Antibody variants against a DoxX family protein

The target is a DoxX family protein from Mycobacteriaceae: MADRDSDKDSKVLKLSGLLLAATGLSHLAAPTFWEPLVSGVFPDNTRNHVYVNGGIETALGVGLAARRTRKFAVVGLLAYTAYLVATAVRSRST

The starting antibody Fv, with each chain numbered sequentially: VH: QVQLVQSGAEVKKPGASVKVSCKASGYTSISDTIHWVRQAPGQGLEWMGYIRPYYGGIKYNEKFRGKATMTSDTSASTAYMELSSLRSDDTAVYYCARATYFPEFSIYWGQGTTVTVSS VL: DIVMTQSPSTLSASVGDRVTITCKASQDVDGTHAWYQQKPGKAPKLLISDLSGRQSGVPSRFSGSGSGTEFTLTISSLQPDDFATYFCQQFYDAKWTFGQGTKLEIK

Modelled complex:
């Protein structure tokens, strides 16, 4: 508990996780506002992708905010980001 | 809060092309979506497609794929729709409509452009 | 395609009447709909959307309701300016479809 740098890093990750979870929840609460952005990645069936991405982001955010699940959430976030980038590249090709 | 001004009426012969413009004035946002809708005389509203100049690209109603081509010039705040291979049943009023999301959701309509196709 | 089935096609009413126009979507649109008024020679005017409710400058006698697949537009006390054609619209995934329209005529 006396390691101030480790404690600050944990608080930053907790806040980042909470912000990500809030972002995910906002997809569920106001999906039409997210459609223009999400359509750049998922141009077809966009509304359902807003809901799915919102759920994923909420789960990753909660996981990142908790120390016990943080390692899994970081790996999940990297995989999710790679998935989004790959999907965005494929959607431009079609 | 947003005004859309469309280009003037056009009279065309079958087989010709026409390009309708839609210029926005007032507040616009990069998240805005520009839709095109036609209304044949005495008929209802028929959606043709949309363009998202900054995000999301272009989506056509399949009925108009190959007939309509939507483009935009973001520096001029202007969207365009070109209709090719005009036929008499393309005679209609063509509207642009801008869906805006900030500061709150709304849909603004241009005044319409009458395109008449006759021999 | 999502079909919007609007009823009635024509509605005759008098000033002061309460009128209701119904629209049914062929599938669930998550409530994502709007109502328009159109007068001859004019562009459609947005009255109500599920996202922002009654638009600025639209009288409070206009109200909308509904969920799932069924939506209604109600005019609580009809005024002379309200005689026009009304359209419903769904805009799920920004792919628009419109109802066939309801012509509201003076009785």
């Amino acid at each position: 508990m006396a390691d101030r740098d480790s404690d600050k890093d944990s608080k930053v990750l907790k806040l980042s996780g909470l912000l990500l979870a809030a972002t995910g929840l906002s997809h569920l609460a106001a999906p039409t506002f997210w459609e223009p952005l999400v359509s750049g990645v998922f141009p077809d069936n966009t509304r359902n992708h807003v809901y799915v991405n919102g759920g994923i982001e909420t789960a990753l955010g909660v996981g990142l905010a908790a120390r016990r699940t943080r390692k899994f959430a970081v790996v999940g976030l990297l995989a999710y980001t790679a998935y989004l980038v790959a999907t965005a590249v494929r959607s431009r090709s079609t | 809060q947003v005004q859309l001004v469309q280009s003037g009426a056009e009279v065309k012969k079958p087989g010709a092309s026409v390009k309708v413009s839609c210029k926005a004035s007032g507040y616009t946002s990069i998240s805005d979506t520009i839709h095109w809708v036609r209304q044949a005389p005495g008929q209802g509203l028929e959606w043709m497609g949309y363009i998202r100049p900054y995000y999301g690209g272009i989506k056509y109603n399949e009925k108009f794929r190959g007939k309509a081509t939507m483009t935009s010039d973001t520096s001029a705040s202007t969207a365009y729709m070109e209709l090719s291979s005009l036929r008499s049943d393309d005679t209609a009023v063509y509207y642009c409509a801008r869906a805006t999301y900030f500061p709150e959701f709304s849909i603004y309509w241009g005044q319409g452009t009458t395109v008449t196709v006759s021999s | 395609d999502i079909v919007m089935t609007q009823s009635p096609s024509t509605l005759s009413a008098s000033v002061g009447d309460r009128v209701t126009i119904t629209c049914k979507a062929s599938q669930d649109v998550d409530g994502t709909h709007a109502w328009y008024q159109q007068k001859p020679g004019k562009a459609p005017k947005l009255l109500i959307s599920d996202l922002s409710g009654r638009q600025s400058g639209v009288p409070s006698r206009f109200s909308g309701s509904g969920s799932g697949t069924e939506f209604t537009l109600t005019i609580s006390s009809l005024q002379p300016d309200d005689f026009a054609t009304y359209f419903c619209q769904q805009f799920y995934d920004a792919k628009w479809t419109f109802g066939q329209g309801t012509k509201l005529e003076i009785k």

All structures and binding outcomes described here are computed predictions and, however plausible, have not been measured.

What does light D30W do, replacing an aspartate that forms a salt bridge with target R47 and hydrogen-bonds and packs with target Y51?

Prediction: The variant scores below the starting design, which remains the baseline. It cannot be placed reliably on the target. Losing the negative charge beside the arginine is a likely cost.

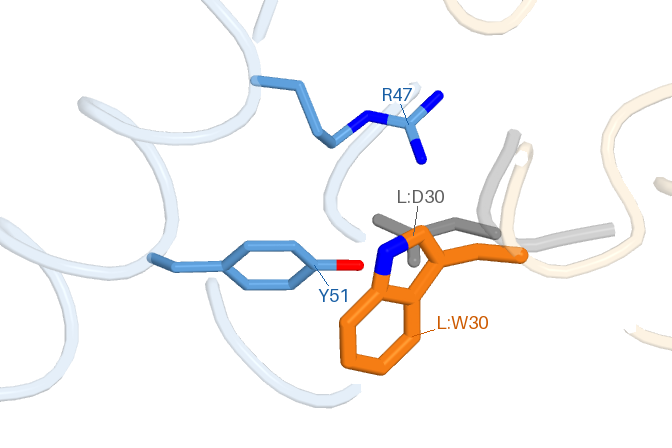
Light D30W overlaid on the baseline pose, with the old side chain gray, the new one orange and target R47 and Y51 blue. In every panel, a dashed line is a polar contact in that particular model; a bond that most other predictions lack is treated as absent in the text.

How does heavy Y101F fare, removing the hydroxyl from a ring that lies against target T32, F33 and P36?

Prediction: It scores about level with the baseline and is not kept. Phenylalanine retains target T32 and F33 but loses P36, suggesting that the hydroxyl adds little.

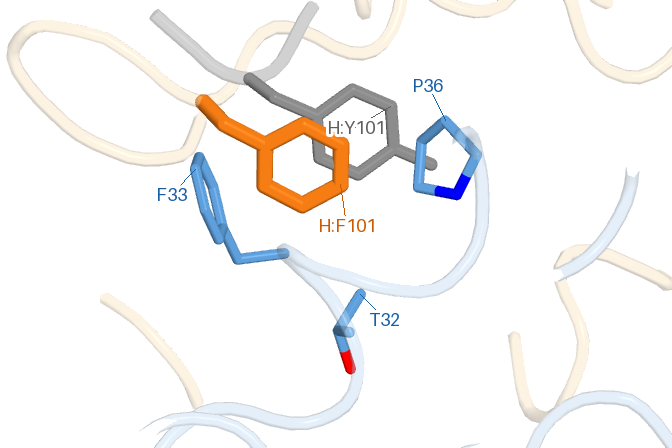
Heavy Y101F beside target T32, F33 and P36.

What follows from heavy G57I, at a CDR-H2 glycine with no consistent target contact?

Prediction: This variant scores above the baseline and replaces it. Isoleucine grazes target S39 and P43, while light T32 loses its hydrogen bond to target R47. Added nonpolar surface may help, though such faint contacts hardly explain the gain.

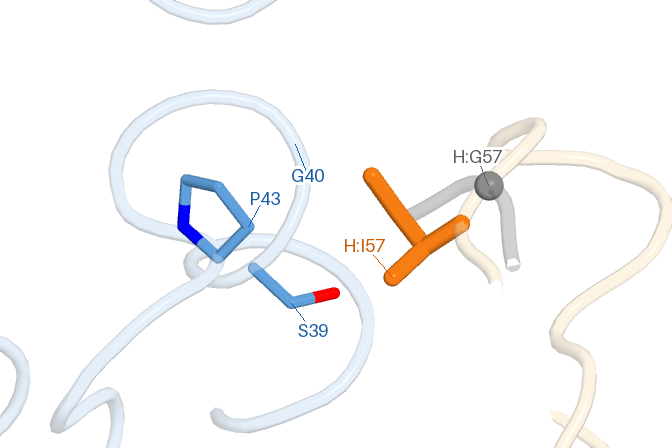
Heavy G57I near target S39, G40 and P43.

Heavy F105 only brushes target T32, so what happens with heavy F105N?

Prediction: It scores far below the baseline, with no dependable binding pose. So slight a contact does not account for the drop; the ring may support the shape of CDR-H3.

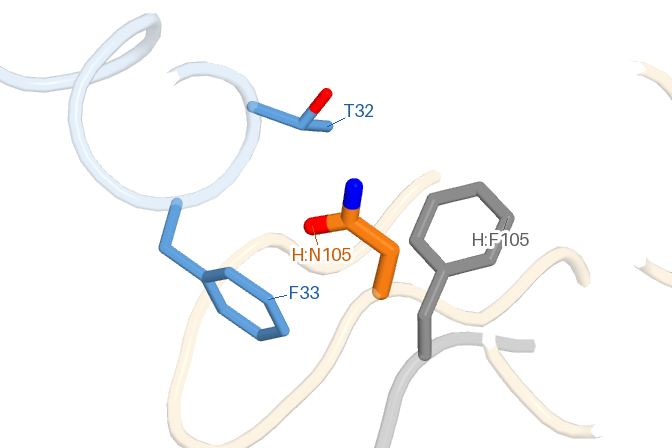
Heavy F105N overlaid on the baseline pose near target T32 and F33.

What about heavy S31L/R52N, where both old residues rest on target P36 and the arginine also hydrogen-bonds to target S39?

Prediction: Scoring above the baseline, the pair is carried forward. The binder shifts: heavy L31 and I57 pack against target L37, heavy N52 grazes it, and heavy Y50 meets target P36 and hydrogen-bonds to its backbone. Heavy Y55 and Y101 leave that proline, and heavy K59 loses its salt bridge to target D44. Better hydrophobic packing around target L37 may outweigh these losses, but neither mutation can be credited alone.

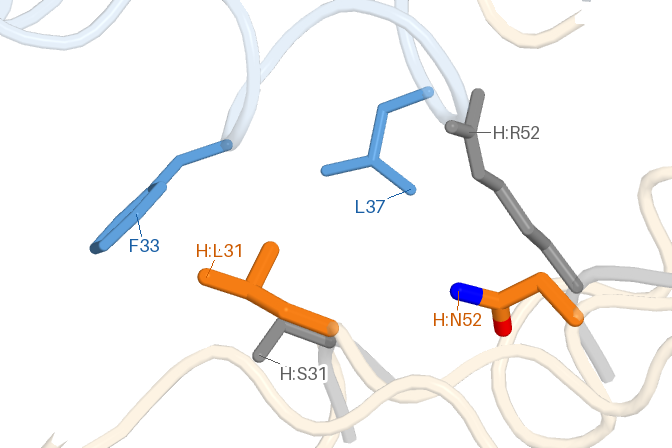
Heavy S31L/R52N near target F33 and L37, with the old binder overlaid on the new pose.

How does heavy Y101W/light F91T compare, given that the tyrosine touches target F33 and the phenylalanine touches target T32?

Prediction: The pair scores far below the baseline and yields no trustworthy pose. Tryptophan may crowd the site, or threonine may leave a gap.

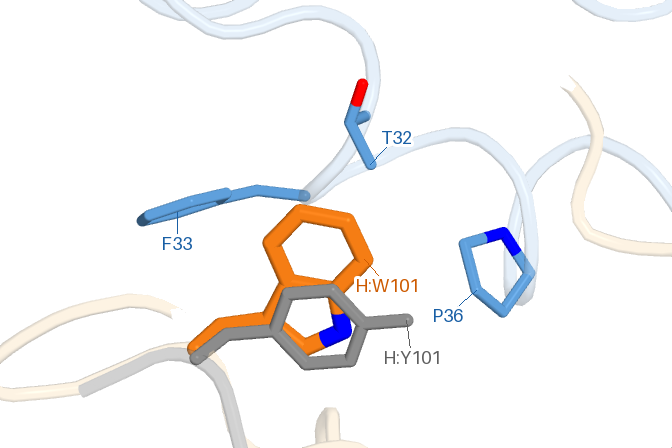
Heavy Y101W overlaid on the baseline pose by target T32, F33 and P36.

Light L51 leans on target T32. Light D93 touches target N45 and T46, hydrogen-bonds to the T46 and R47 backbone, and has a backbone hydrogen bond with the like-charged target E35. What does light L51S/D93Q do?

Prediction: It scores far below the baseline. Serine hydrogen-bonds to target T32, and glutamine keeps the backbone bonds while packing against target N45 and R47. Heavy K59 loses its bond to the target P43 backbone. Any relief of charge repulsion apparently fails to offset the other changes.

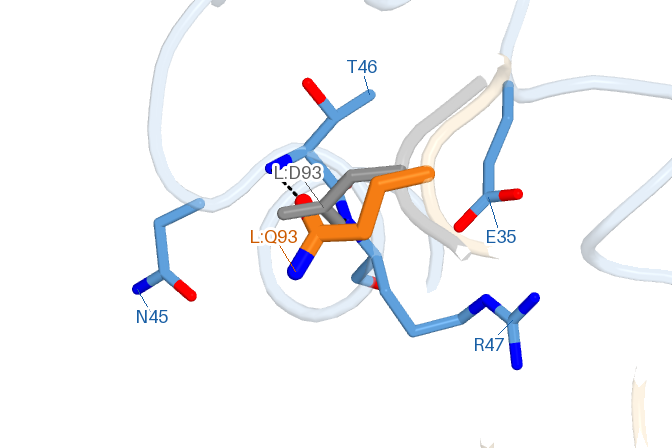
Light D93Q among target E35, N45, T46 and R47.

What comes of heavy Y101L/light D93E, which replaces the ring against target F33 and lengthens the acid beside target E35, N45, T46 and R47?

Prediction: This combination scores below the baseline. Leucine still meets target F33, and glutamate keeps the backbone bonds but now presses against target E35. Heavy N52 gains packing with target L37, while heavy K59 and light T32 lose hydrogen bonds, which may explain the decline.

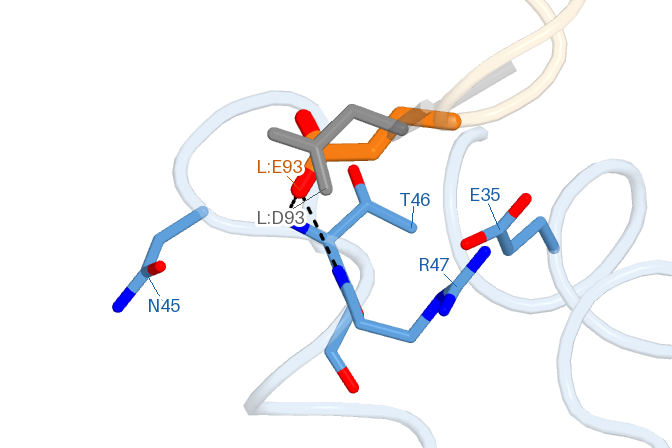
Light D93E with target E35, N45, T46 and R47.

Heavy F105 now has no lasting target contact, while light L51 touches target T32. How does heavy F105P/light L51I fare?

Prediction: The variant scores below the baseline. Neither new residue holds a target contact. Heavy Y50 and F102 gain contacts, while heavy L31, heavy K59 and light T32 lose some. Altered loop shape or the lost leucine packing could be responsible.

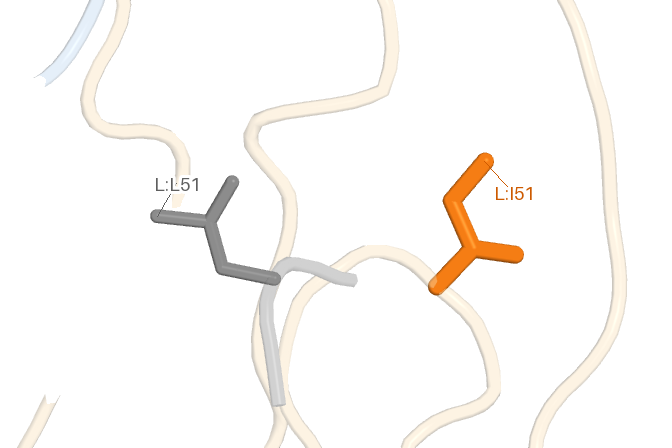
Light L51I, with the old binder overlaid on the new pose.

What happens with light D30Q/D93K, which neutralizes the aspartate bonded to target R47 and Y51 and reverses the charge beside the target T46 and R47 backbone?

Prediction: Together they score far below the baseline, and no reliable pose emerges. Both make the binder more positive near target R47, which probably disfavors association.

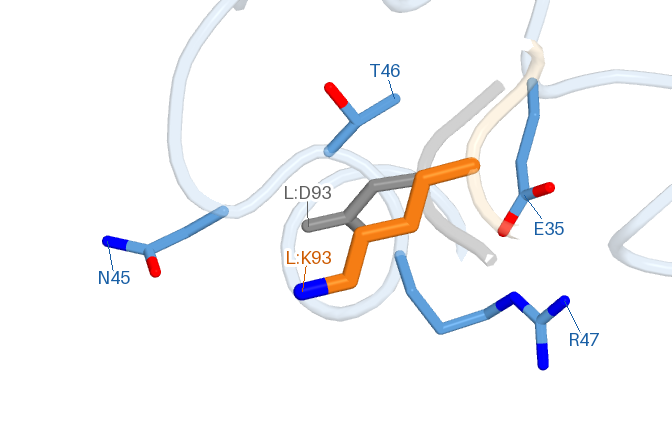
Light D93K beside target E35, N45, T46 and R47.

Light T32 hydrogen-bonds to target R47 in the current baseline. What is the effect of light T32Y?

Prediction: It scores far below the baseline, and its placement is uncertain. Tyrosine may be too large to put its hydroxyl where threonine does.

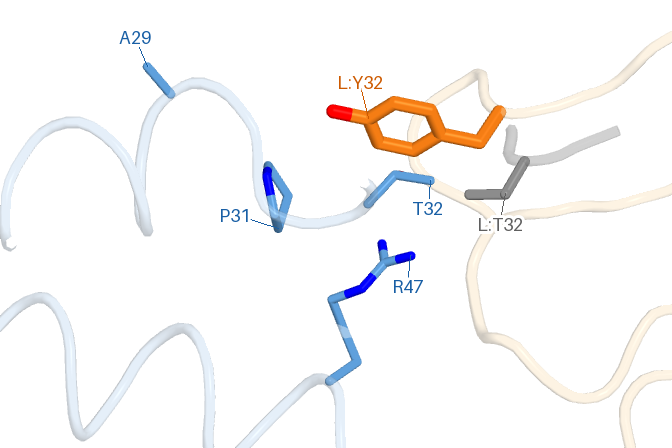
Light T32Y near target A29, P31, T32 and R47.

How does heavy Y101F do on this baseline, where the tyrosine packs only against target F33?

Prediction: The two score roughly alike, so tyrosine stays. Phenylalanine contacts target T32 and F33, and the hydroxyl again seems dispensable.

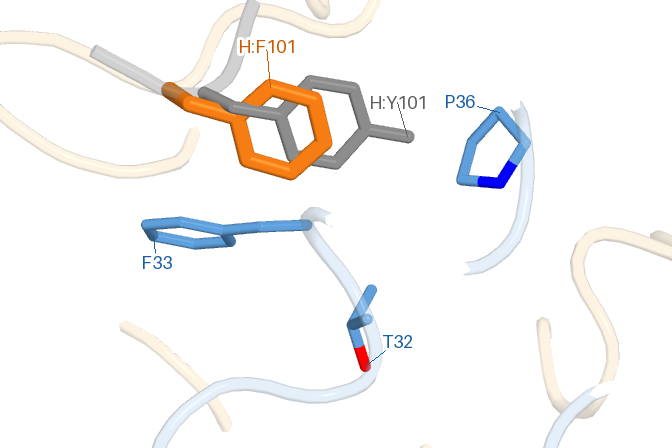
Heavy Y101F with target T32, F33 and P36.

What about light T32H/L51S, changing the threonine bonded to target R47 and the leucine resting on target T32?

Prediction: This pair scores far below the baseline, without a credible pose. Crowding near the arginine and lost nonpolar contact would each fit earlier variants, but cannot be separated here.

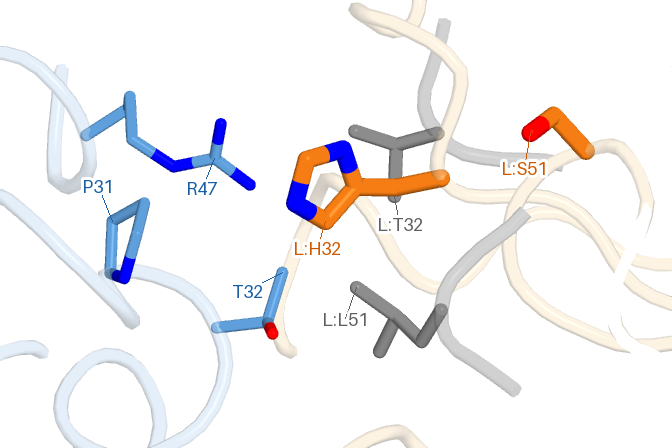
Light T32H/L51S near target P31, T32 and R47.

What does light Y92E do, putting an acid in place of a ring that lies against target R47?

Prediction: The mutation scores far below the baseline. Glutamate only skims target E35 and R47. That arginine loses its bonds to light D30 and T32, and light D93 loses contact with target N45. The ring probably holds the arginine in position for its polar partners.

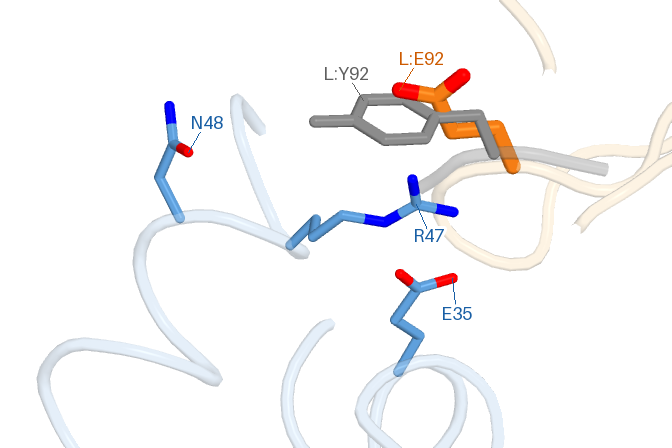
Light Y92E beside target E35, R47 and N48.

How does heavy L31S/Y101S compare, shrinking side chains that meet target L37 and F33, respectively?

Prediction: It scores above the baseline and is adopted. Both serines pack against target F33; heavy S31 also hydrogen-bonds to its backbone and touches target L37. Heavy Y50 takes over from heavy K59 in bonding to target S39, heavy F105 reaches target T32, and light D93 leaves target N45. Smaller side chains may let the loops settle against the helix, though neither mutation is tested alone.

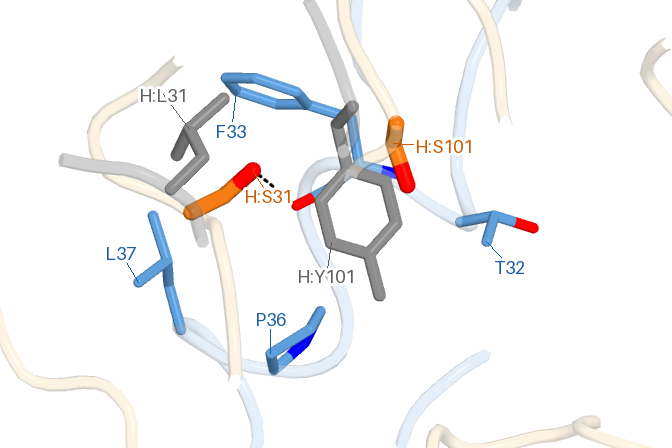
Heavy L31S/Y101S with target T32, F33, P36 and L37.

The best design overall carries heavy R52N/G57I/Y101S, with heavy S31 restored. It scores far above the start, and its interface is predicted with moderate confidence. Its sequence: VH: QVQLVQSGAEVKKPGASVKVSCKASGYTSISDTIHWVRQAPGQGLEWMGYINPYYGIIKYNEKFRGKATMTSDTSASTAYMELSSLRSDDTAVYYCARATSFPEFSIYWGQGTTVTVSS VL: DIVMTQSPSTLSASVGDRVTITCKASQDVDGTHAWYQQKPGKAPKLLISDLSGRQSGVPSRFSGSGSGTEFTLTISSLQPDDFATYFCQQFYDAKWTFGQGTKLEIK

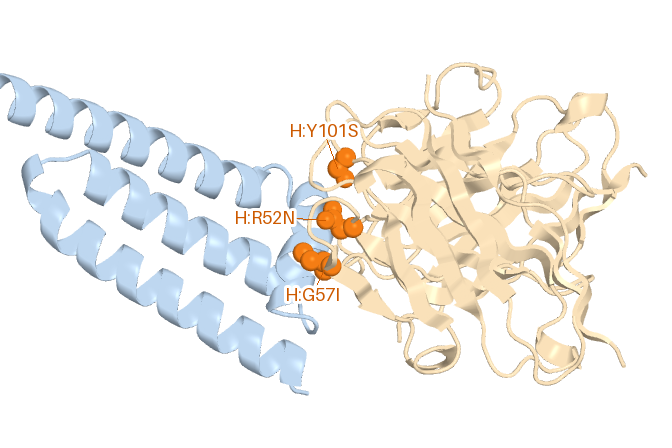
The final complex, with the target pale blue, the binder pale orange and side chains that differ from the start as orange spheres.

The predictions favor surrounding target R47 with an acid at light 30, a small hydrogen-bonding residue at light 32 and an aromatic ring at light 92. Aspartate appears to suit light 93, beside the target backbone, although its replacements all come paired with other mutations.

Along the neighboring target helix, they favor hydrophobic contact: light L51, light F91 and heavy F105 against target T32, heavy F102 against target F33, heavy Y50 against target P36, and heavy Y55 and I57 against target L37. Serines suit heavy 31 and 101 together. The predictions argue against bulk at light 30 or 32, added positive charge near target R47, and polar replacements for light Y92, heavy F105 or, less certainly, light L51.